User: How does a small protein grip a site where an exposed strand, offering backbone hydrogen bonds, lies beside a helix that mixes charged and greasy side chains? The target is a Bet v I/major latex protein domain-containing protein from Citrus, and the binder has 73 residues.

Target sequence: MSLAGELEAVIEVKASADKVHEVFSCRPHIVTSISPQSVQSCELIEGEWGRPGAVICWTFTRYAGNPQIVKELIEVVDNENYITIFKLIEGNVLEMLYKSFYSVAKVTQKDDHEGGSLVRFTYKYERKNENVPDLESKVLEMMINIVKNIDAYLIQHEEARADDTDQVLLVNVNSQEIESPSQ

Starting binder: KTMILTVSRPRVTREGGLKTTEVRMRIYDRDDPDNPIPVTFRFTRPDNGNDDPVRADAAVAIRFGRRLVKRLE

Predicted structure:
Amino acid sequence: MSLAGELEAVIEVKASADKVHEVFSCRPHIVTSISPQSVQSCELIEGEWGRPGAVICWTFTRYAGNPQIVKELIEVVDNENYITIFKLIEGNVLEMLYKSFYSVAKVTQKDDHEGGSLVRFTYKYERKNENVPDLESKVLEMMINIVKNIDAYLIQHEEARADDTDQVLLVNVNSQEIESPSQ
Amino acid sequence: KTMILTVSRPRVTREGGLKTTEVRMRIYDRDDPDNPIPVTFRFTRPDNGNDDPVRADAAVAIRFGRRLVKRLE
């Protein structure tokens, strides 16, 4: 079996590409609030948010067993092409199983006035041996869910900033009920 | 929910002494078929004229796709 592989998914989202890229590159820590069942913590260990050289320590909920701790170096932040590259540098699970593991996020704006974006997430890896469990599917499944939650969050915040007064205030006034802005 | 998996035939390219086997899959909610998630596996190994490892690599990708479908259901 091959030890080197690549796994990629493309997720269609409603949020604009610059906003999604900003979450990945500059403020990934907000995913602890957006997807708390998957992401328990996100700490900046070294460097600065939004710049190459940042070292981030993640704690993810695991499928079974203890939480997964992952330290990643942000190697690339490309604000022109909406690319962020994360390199695994330490981890209580992934480091033991992989010689290398890279996560590449690329966001592209959809063409021709459709709105929304395509989020391309690619894992590039080399396993230490052929008997590695299929952790790539677990990592990908978690990322798909996080991206969908980021999209929902960004849409609600963009809608809240742009349209909130017209729609939410009318509901609150007419019904005498306090409706949560997060629908 | 019921997730559906579609799988392409493997595509093989040979360049620079390397052989890459690519399997493209689509995963979608049966009740929302217009919003698929395309998933791509690529396996790269030295191209040394071995028998038919393409079939083995494709089988691994299909097994992975089925497991991913179950996790998304």

Expert: The starting design pairs its fourth strand with the target's Glu6, Glu8 and Val10, and lays its helix against the target's Asp134, Ser137, Lys138 and Glu141. All structures and outcomes here are model predictions, plausible but untested.

User: The first round puts glutamine in place of the binder's Arg42, which pairs backbones with the target's Glu6 and forms salt bridges to Glu6 and Glu8. Is the variant predicted to retain less affinity than the start?

Expert: Yes, far less. The model finds no reliable placement for it. Glutamine can still hydrogen bond, but it probably misses the positive charge that suits those glutamates.

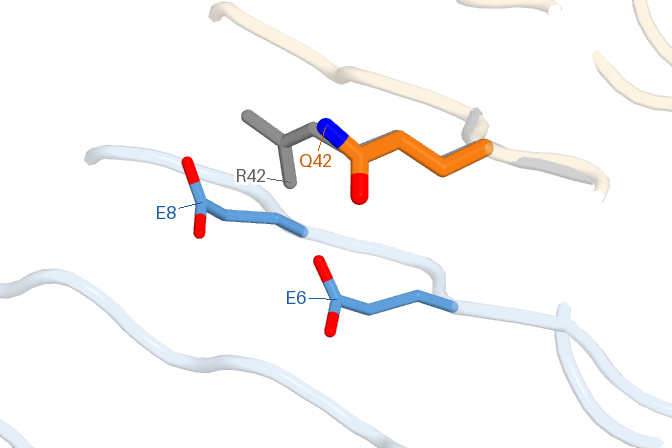
Glutamine in place of Arg42, overlaid on the earlier pose near the target's Glu6 and Glu8, with the old side chain gray, the new one orange and target residues blue. In every panel, a dashed line is a polar contact in that particular model; a bond that most other predictions lack is treated as absent in the text.

User: Should leucine in place of the binder's Phe64 be avoided? The phenylalanine only grazes the target's Glu136 and Ser137.

Expert: Yes, predicted binding drops sharply, and no dependable pose remains. Such light contacts hardly explain that. The ring may fill space or support the binder's helix in a way leucine cannot.

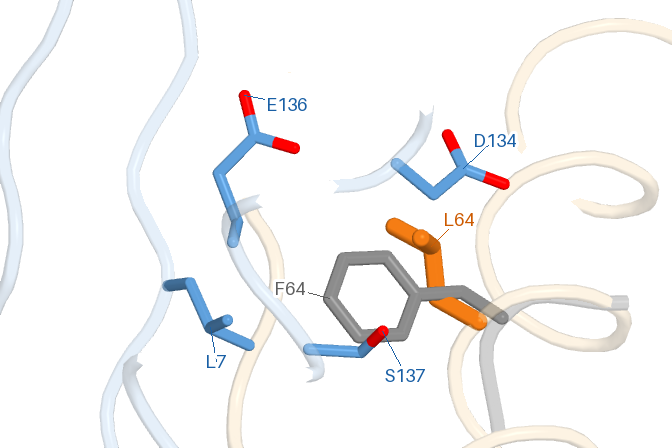
Leucine in place of Phe64, overlaid on the earlier pose near the target's Leu7, Glu136 and Ser137.

User: Tyrosine in place of the binder's Arg67, with valine in place of Leu68: good idea or bad? The arginine forms a salt bridge with the target's Asp134, and the leucine rests on Ser137 and Glu141.

Expert: Bad idea; modelled binding drops. The pose shifts, with Tyr67 against the target's Lys138 and Val68 just brushing Ser137 and Ile144. Either the lost charge or the shorter side chain could be responsible.

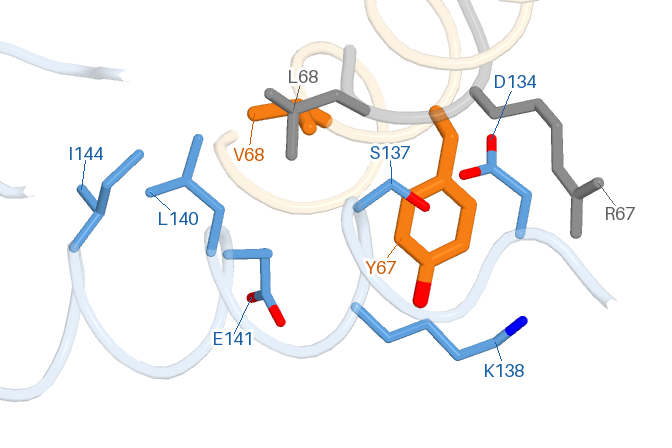
Tyrosine in place of Arg67 and valine in place of Leu68, with the target's Asp134, Ser137, Lys138 and Glu141.

User: Next come aspartate in place of the binder's Thr40, which pairs backbones with the target's Glu8, and leucine in place of Arg71, which lies against Glu141 and the like-charged Lys138. Stronger or weaker?

Expert: Much weaker, by prediction, with no settled pose. Aspartate may repel Glu8, and leucine offers the target's acids no countercharge, but this round cannot separate the two effects.

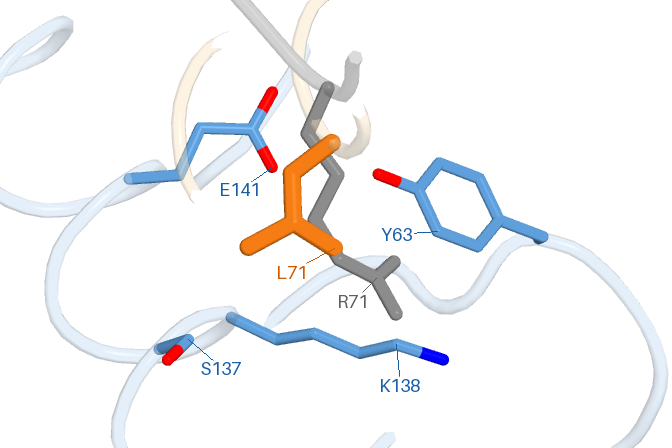
Leucine in place of Arg71, with the target's Ser137, Lys138 and Glu141.

User: Tell me plainly whether isoleucine in place of both the binder's Val39 and Thr44 helps or harms. The valine skims the target's Leu7, Glu8, Ala9 and Leu140, and the threonine skims Ala4.

Expert: It helps predicted binding greatly, and this becomes the current lead. Ile39 packs against the target's Ala9. Ile44 sits on Ala4 and Gly5, pairs backbones with Ala4 and makes a backbone hydrogen bond to Ser2, although the binder's Leu72 loses its contact with Glu141. Isoleucine favors strands and adds greasy surface, so the pair probably extends and tightens the shared sheet. Neither replacement can take sole credit.

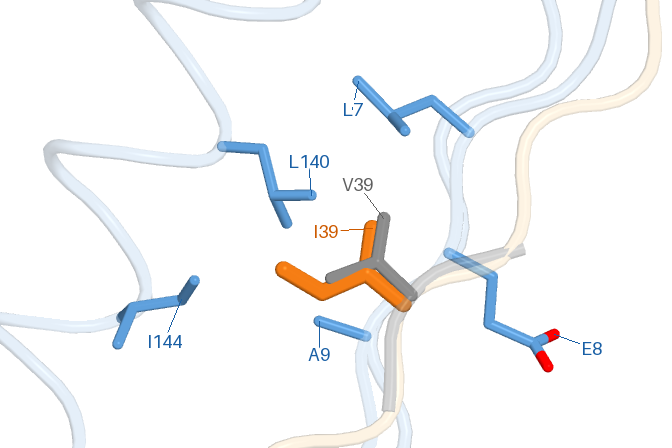
Isoleucine in place of Val39, with the target's Leu7, Ala9 and Leu140.

User: Now tryptophan in place of the binder's Ile37, which touches the target's Ile144, and histidine in place of Arg71, which in this design forms a salt bridge with Glu141. Does the variant retain less affinity than the current lead?

Expert: Yes, it is expected to retain far less. In a different pose, Trp37 meets the target's Ile11 and Lys148 and hydrogen bonds to the Glu12 backbone, while His71 scarcely reaches Asn145. The new contacts apparently do not make up for the old arrangement.

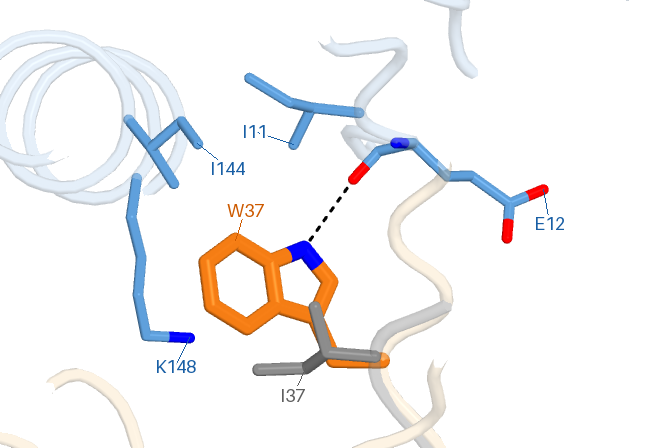
Tryptophan in place of Ile37, with the old binder overlaid on the new pose, near the target's Ile11, Glu12, Ile144 and Lys148.

User: Should tyrosine in place of the binder's Arg42, together with leucine in place of Val60, be avoided? The arginine still bridges to the target's Glu6, and the valine lightly touches Asp134.

Expert: Yes, computed binding falls steeply, and the model cannot place the binder with confidence. As with glutamine, losing the charge at 42 is a likely cause, though Leu60 may contribute.

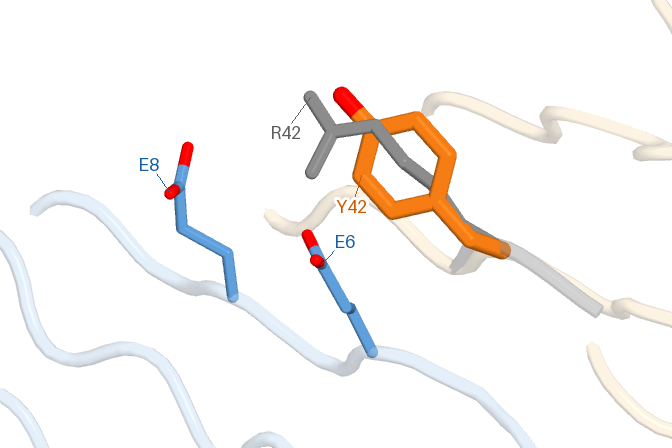
Tyrosine in place of Arg42, overlaid on the earlier pose near the target's Glu6 and Glu8.

User: Glutamate in place of the binder's Arg67: good idea or bad? In the current lead, that arginine bridges to the target's Asp134 and Glu141 but lies near Lys138.

Expert: Bad idea; predicted affinity plunges and no convincing pose emerges. Repulsion from the two acids probably outweighs any attraction to the lysine.

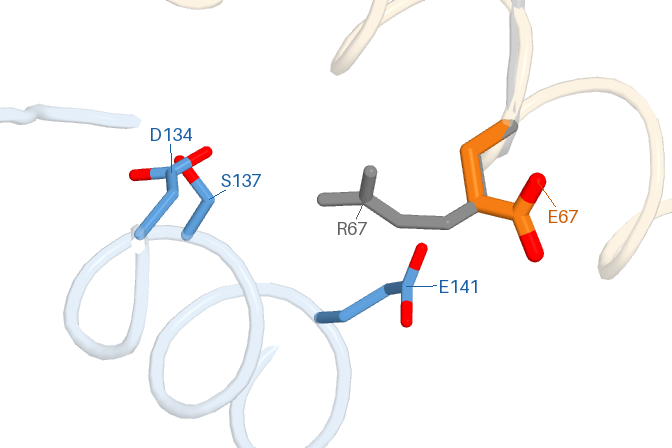
Glutamate in place of Arg67, overlaid on the earlier pose near the target's Asp134, Ser137 and Glu141.

User: Take phenylalanine in place of that same Arg67, and tyrosine in place of the binder's Leu68, which rests on the target's Glu141. Stronger or weaker?

Expert: Far weaker in the model, again without a trustworthy pose. The pair gives up the positive charge and may also crowd two rings between the helices.

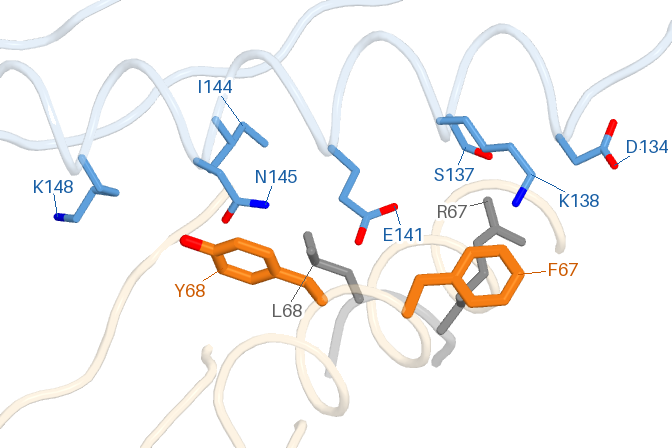
Phenylalanine in place of Arg67 and tyrosine in place of Leu68, with the target's Asp134, Ser137, Lys138 and Glu141.

User: Does glutamate in place of the binder's Ile44 help or harm? The isoleucine covers the target's Ala4 and Gly5 and makes backbone hydrogen bonds to Ser2 and Ala4.

Expert: It harms predicted binding severely. The pose shifts, leaving Glu44 only a glancing contact with Ser2. A charged side chain probably suits this small nonpolar patch poorly, especially with the target's Glu6 nearby.

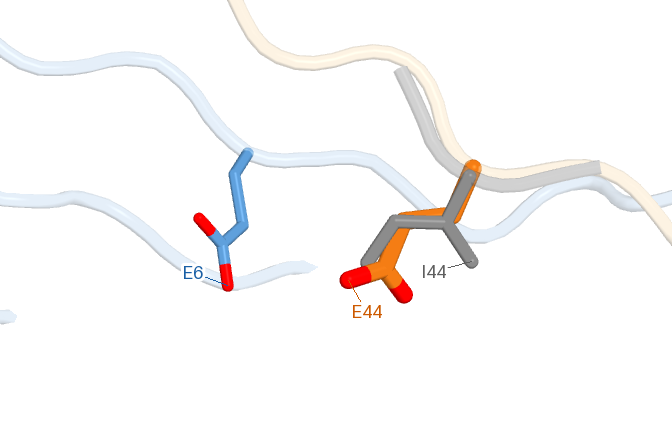
Glutamate in place of Ile44, with the old binder overlaid on the new pose, near the target's Glu6.

User: What about serine in place of the binder's Arg42, the partner of the target's Glu6, plus methionine in place of Ile44, which sits on Ala4 and Gly5? Is less affinity retained?

Expert: Yes, the prediction is much less. Both keep their backbone pairing, and Met44 still covers Ala4 and Gly5. But the salt bridge and packing with Glu6 disappear, as does the hydrogen bond to Ser2. That suggests backbone pairing alone is not enough, though the loss may come from either replacement.

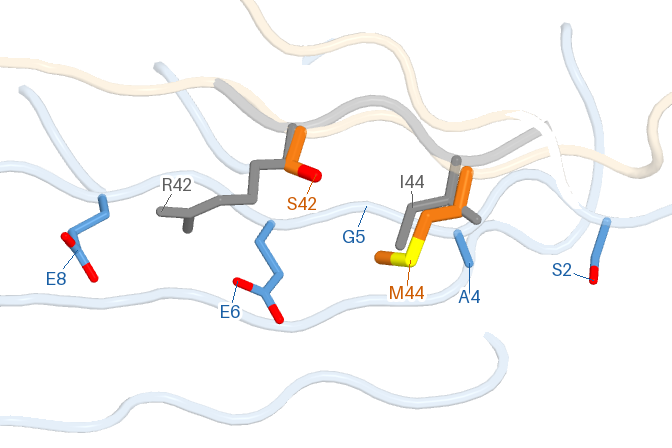
Serine in place of Arg42 and methionine in place of Ile44, with the target's Ser2, Ala4, Gly5 and Glu6.

User: Should alanine in place of the binder's Arg71 be avoided? The arginine packs against the target's Glu141 and pairs with its charge.

Expert: Yes, expected binding drops heavily, with no well-defined pose. This replacement isolates the position, and it suggests that arginine's reach and charge matter. Leucine and histidine could not fully supply them either.

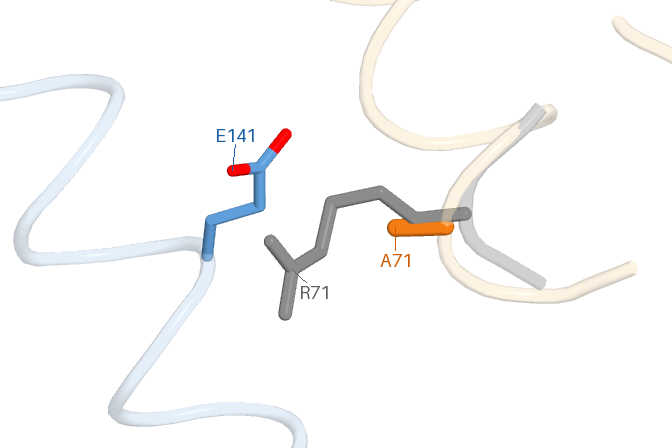
Alanine in place of Arg71, overlaid on the earlier pose near the target's Glu141.

User: Lysine in place of the binder's Phe43, which hardly contacts the target's Ala4: good idea or bad?

Expert: Good idea; predicted affinity rises, and this becomes the current lead. Lys43 itself only grazes the target's Ser2 and Ala4, so its own contacts do not explain the gain. Elsewhere, the binder's Ile44 gains packing on Glu6, while Arg71 trades its Glu141 salt bridge for one with Asp134 and hydrogen bonds to Ser137. The effect may be an indirect resettling of the interface.

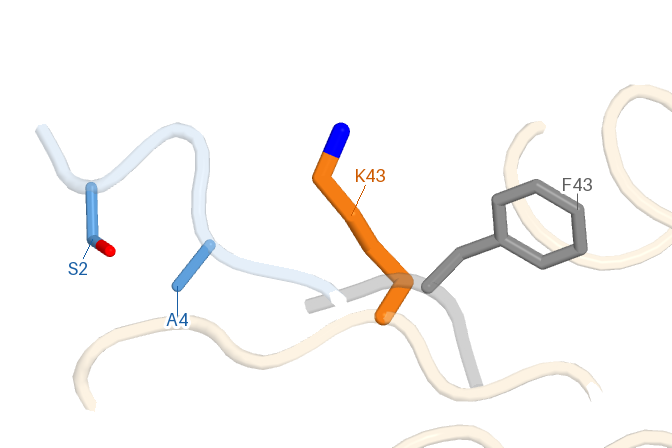
Lysine in place of Phe43, with the target's Ser2 and Ala4.

User: Consider proline in place of the binder's Arg9, a loop residue with no lasting target contact, and isoleucine in place of Pro38, which packs and pairs backbones with the target's Val10. Stronger or weaker?

Expert: Weaker, as modelled. Pro9 makes no steady contact either, and Ile38 keeps the backbone bond but not the packing. The binder's Lys43 gains a hydrogen bond to the target's Tyr125, and Arg67 and Arg71 gain salt bridges to Glu141. However, Ile39, Ile44 and Phe64 lose their packing on the target's Leu140, Glu6 and Leu7, respectively. Close fit seems to count for more than the added polar contacts, whichever replacement disturbs it.

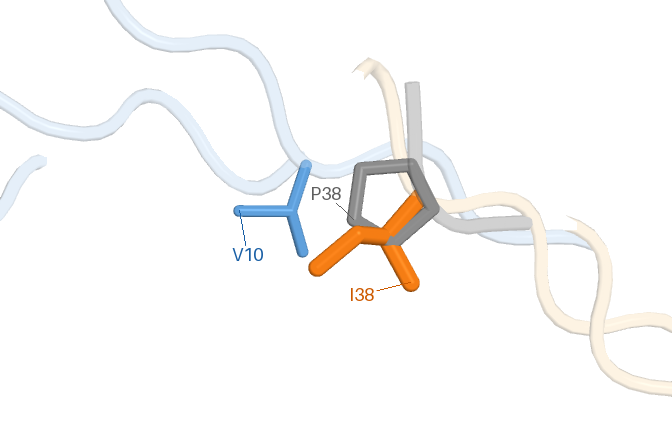
Isoleucine in place of Pro38, with the target's Val10.

User: Plainly, does glycine in place of the binder's Leu68, which leans on the target's Glu141, help or harm?

Expert: It harms predicted binding badly, leaving no credible pose. Glycine removes the packing and tends to loosen helices. Since the variants with valine and tyrosine also lose ground, albeit alongside other replacements, leucine's size and shape probably suit this spot.

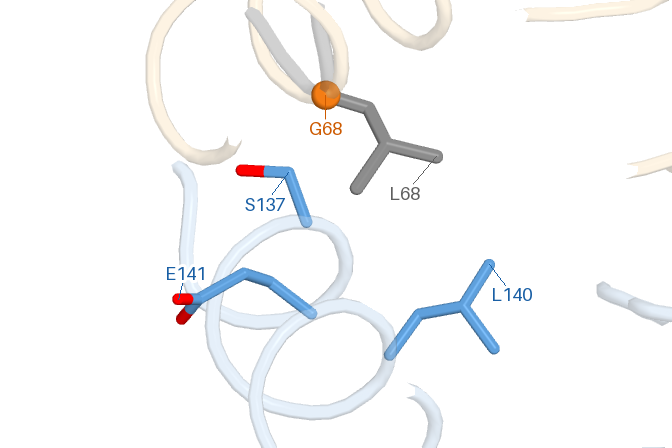
Glycine in place of Leu68, overlaid on the earlier pose near the target's Ser137, Leu140 and Glu141.

User: Which design comes out best overall?

Expert: The one carrying isoleucine in place of Val39 and Thr44, and lysine in place of Phe43. It is predicted to bind far better than the start, with a confidently modelled interface.

Final binder: KTMILTVSRPRVTREGGLKTTEVRMRIYDRDDPDNPIPITFRKIRPDNGNDDPVRADAAVAIRFGRRLVKRLE

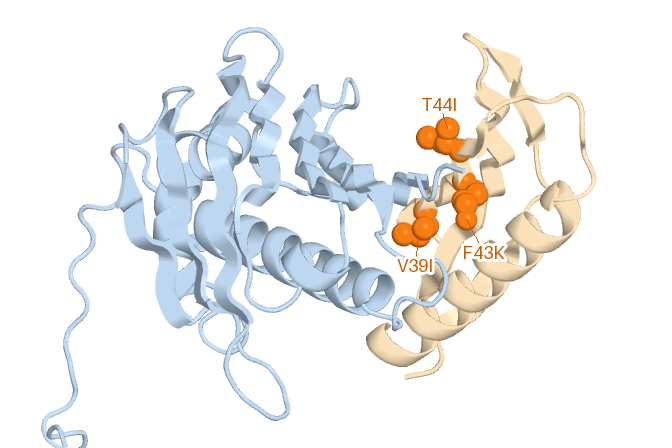
The whole final complex, with the target pale blue, the binder pale orange and the side chains that differ from the start as orange spheres.

User: So what does this target want from a binder?

Expert: The predictions favor a strand whose positions 38, 40, 42 and 44 pair backbones with the target's Val10, Glu8, Glu6 and Ala4. Along it, they favor arginine at 42 for Glu6, the isoleucine pair at 39 and 44 for Ala9, Leu140 and Ala4, and lysine over phenylalanine at 43. The binder's Ile37, Pro38 and Phe41 add nonpolar packing on the target's Ile144, Val10 and Leu7.

On the binder's helix, they favor phenylalanine at 64, which ends up against the target's Leu7, Glu136, Ser137 and Leu140. They also favor leucine at 68, which joins Leu72 on the target's Glu141, and arginines at 67 and 71 facing the acidic patch of Asp134 and Glu141.

They argue against removing the positive charge at 42, 67 or 71, putting an acid at 44 or 67, and shrinking the side chain at 64 or 68.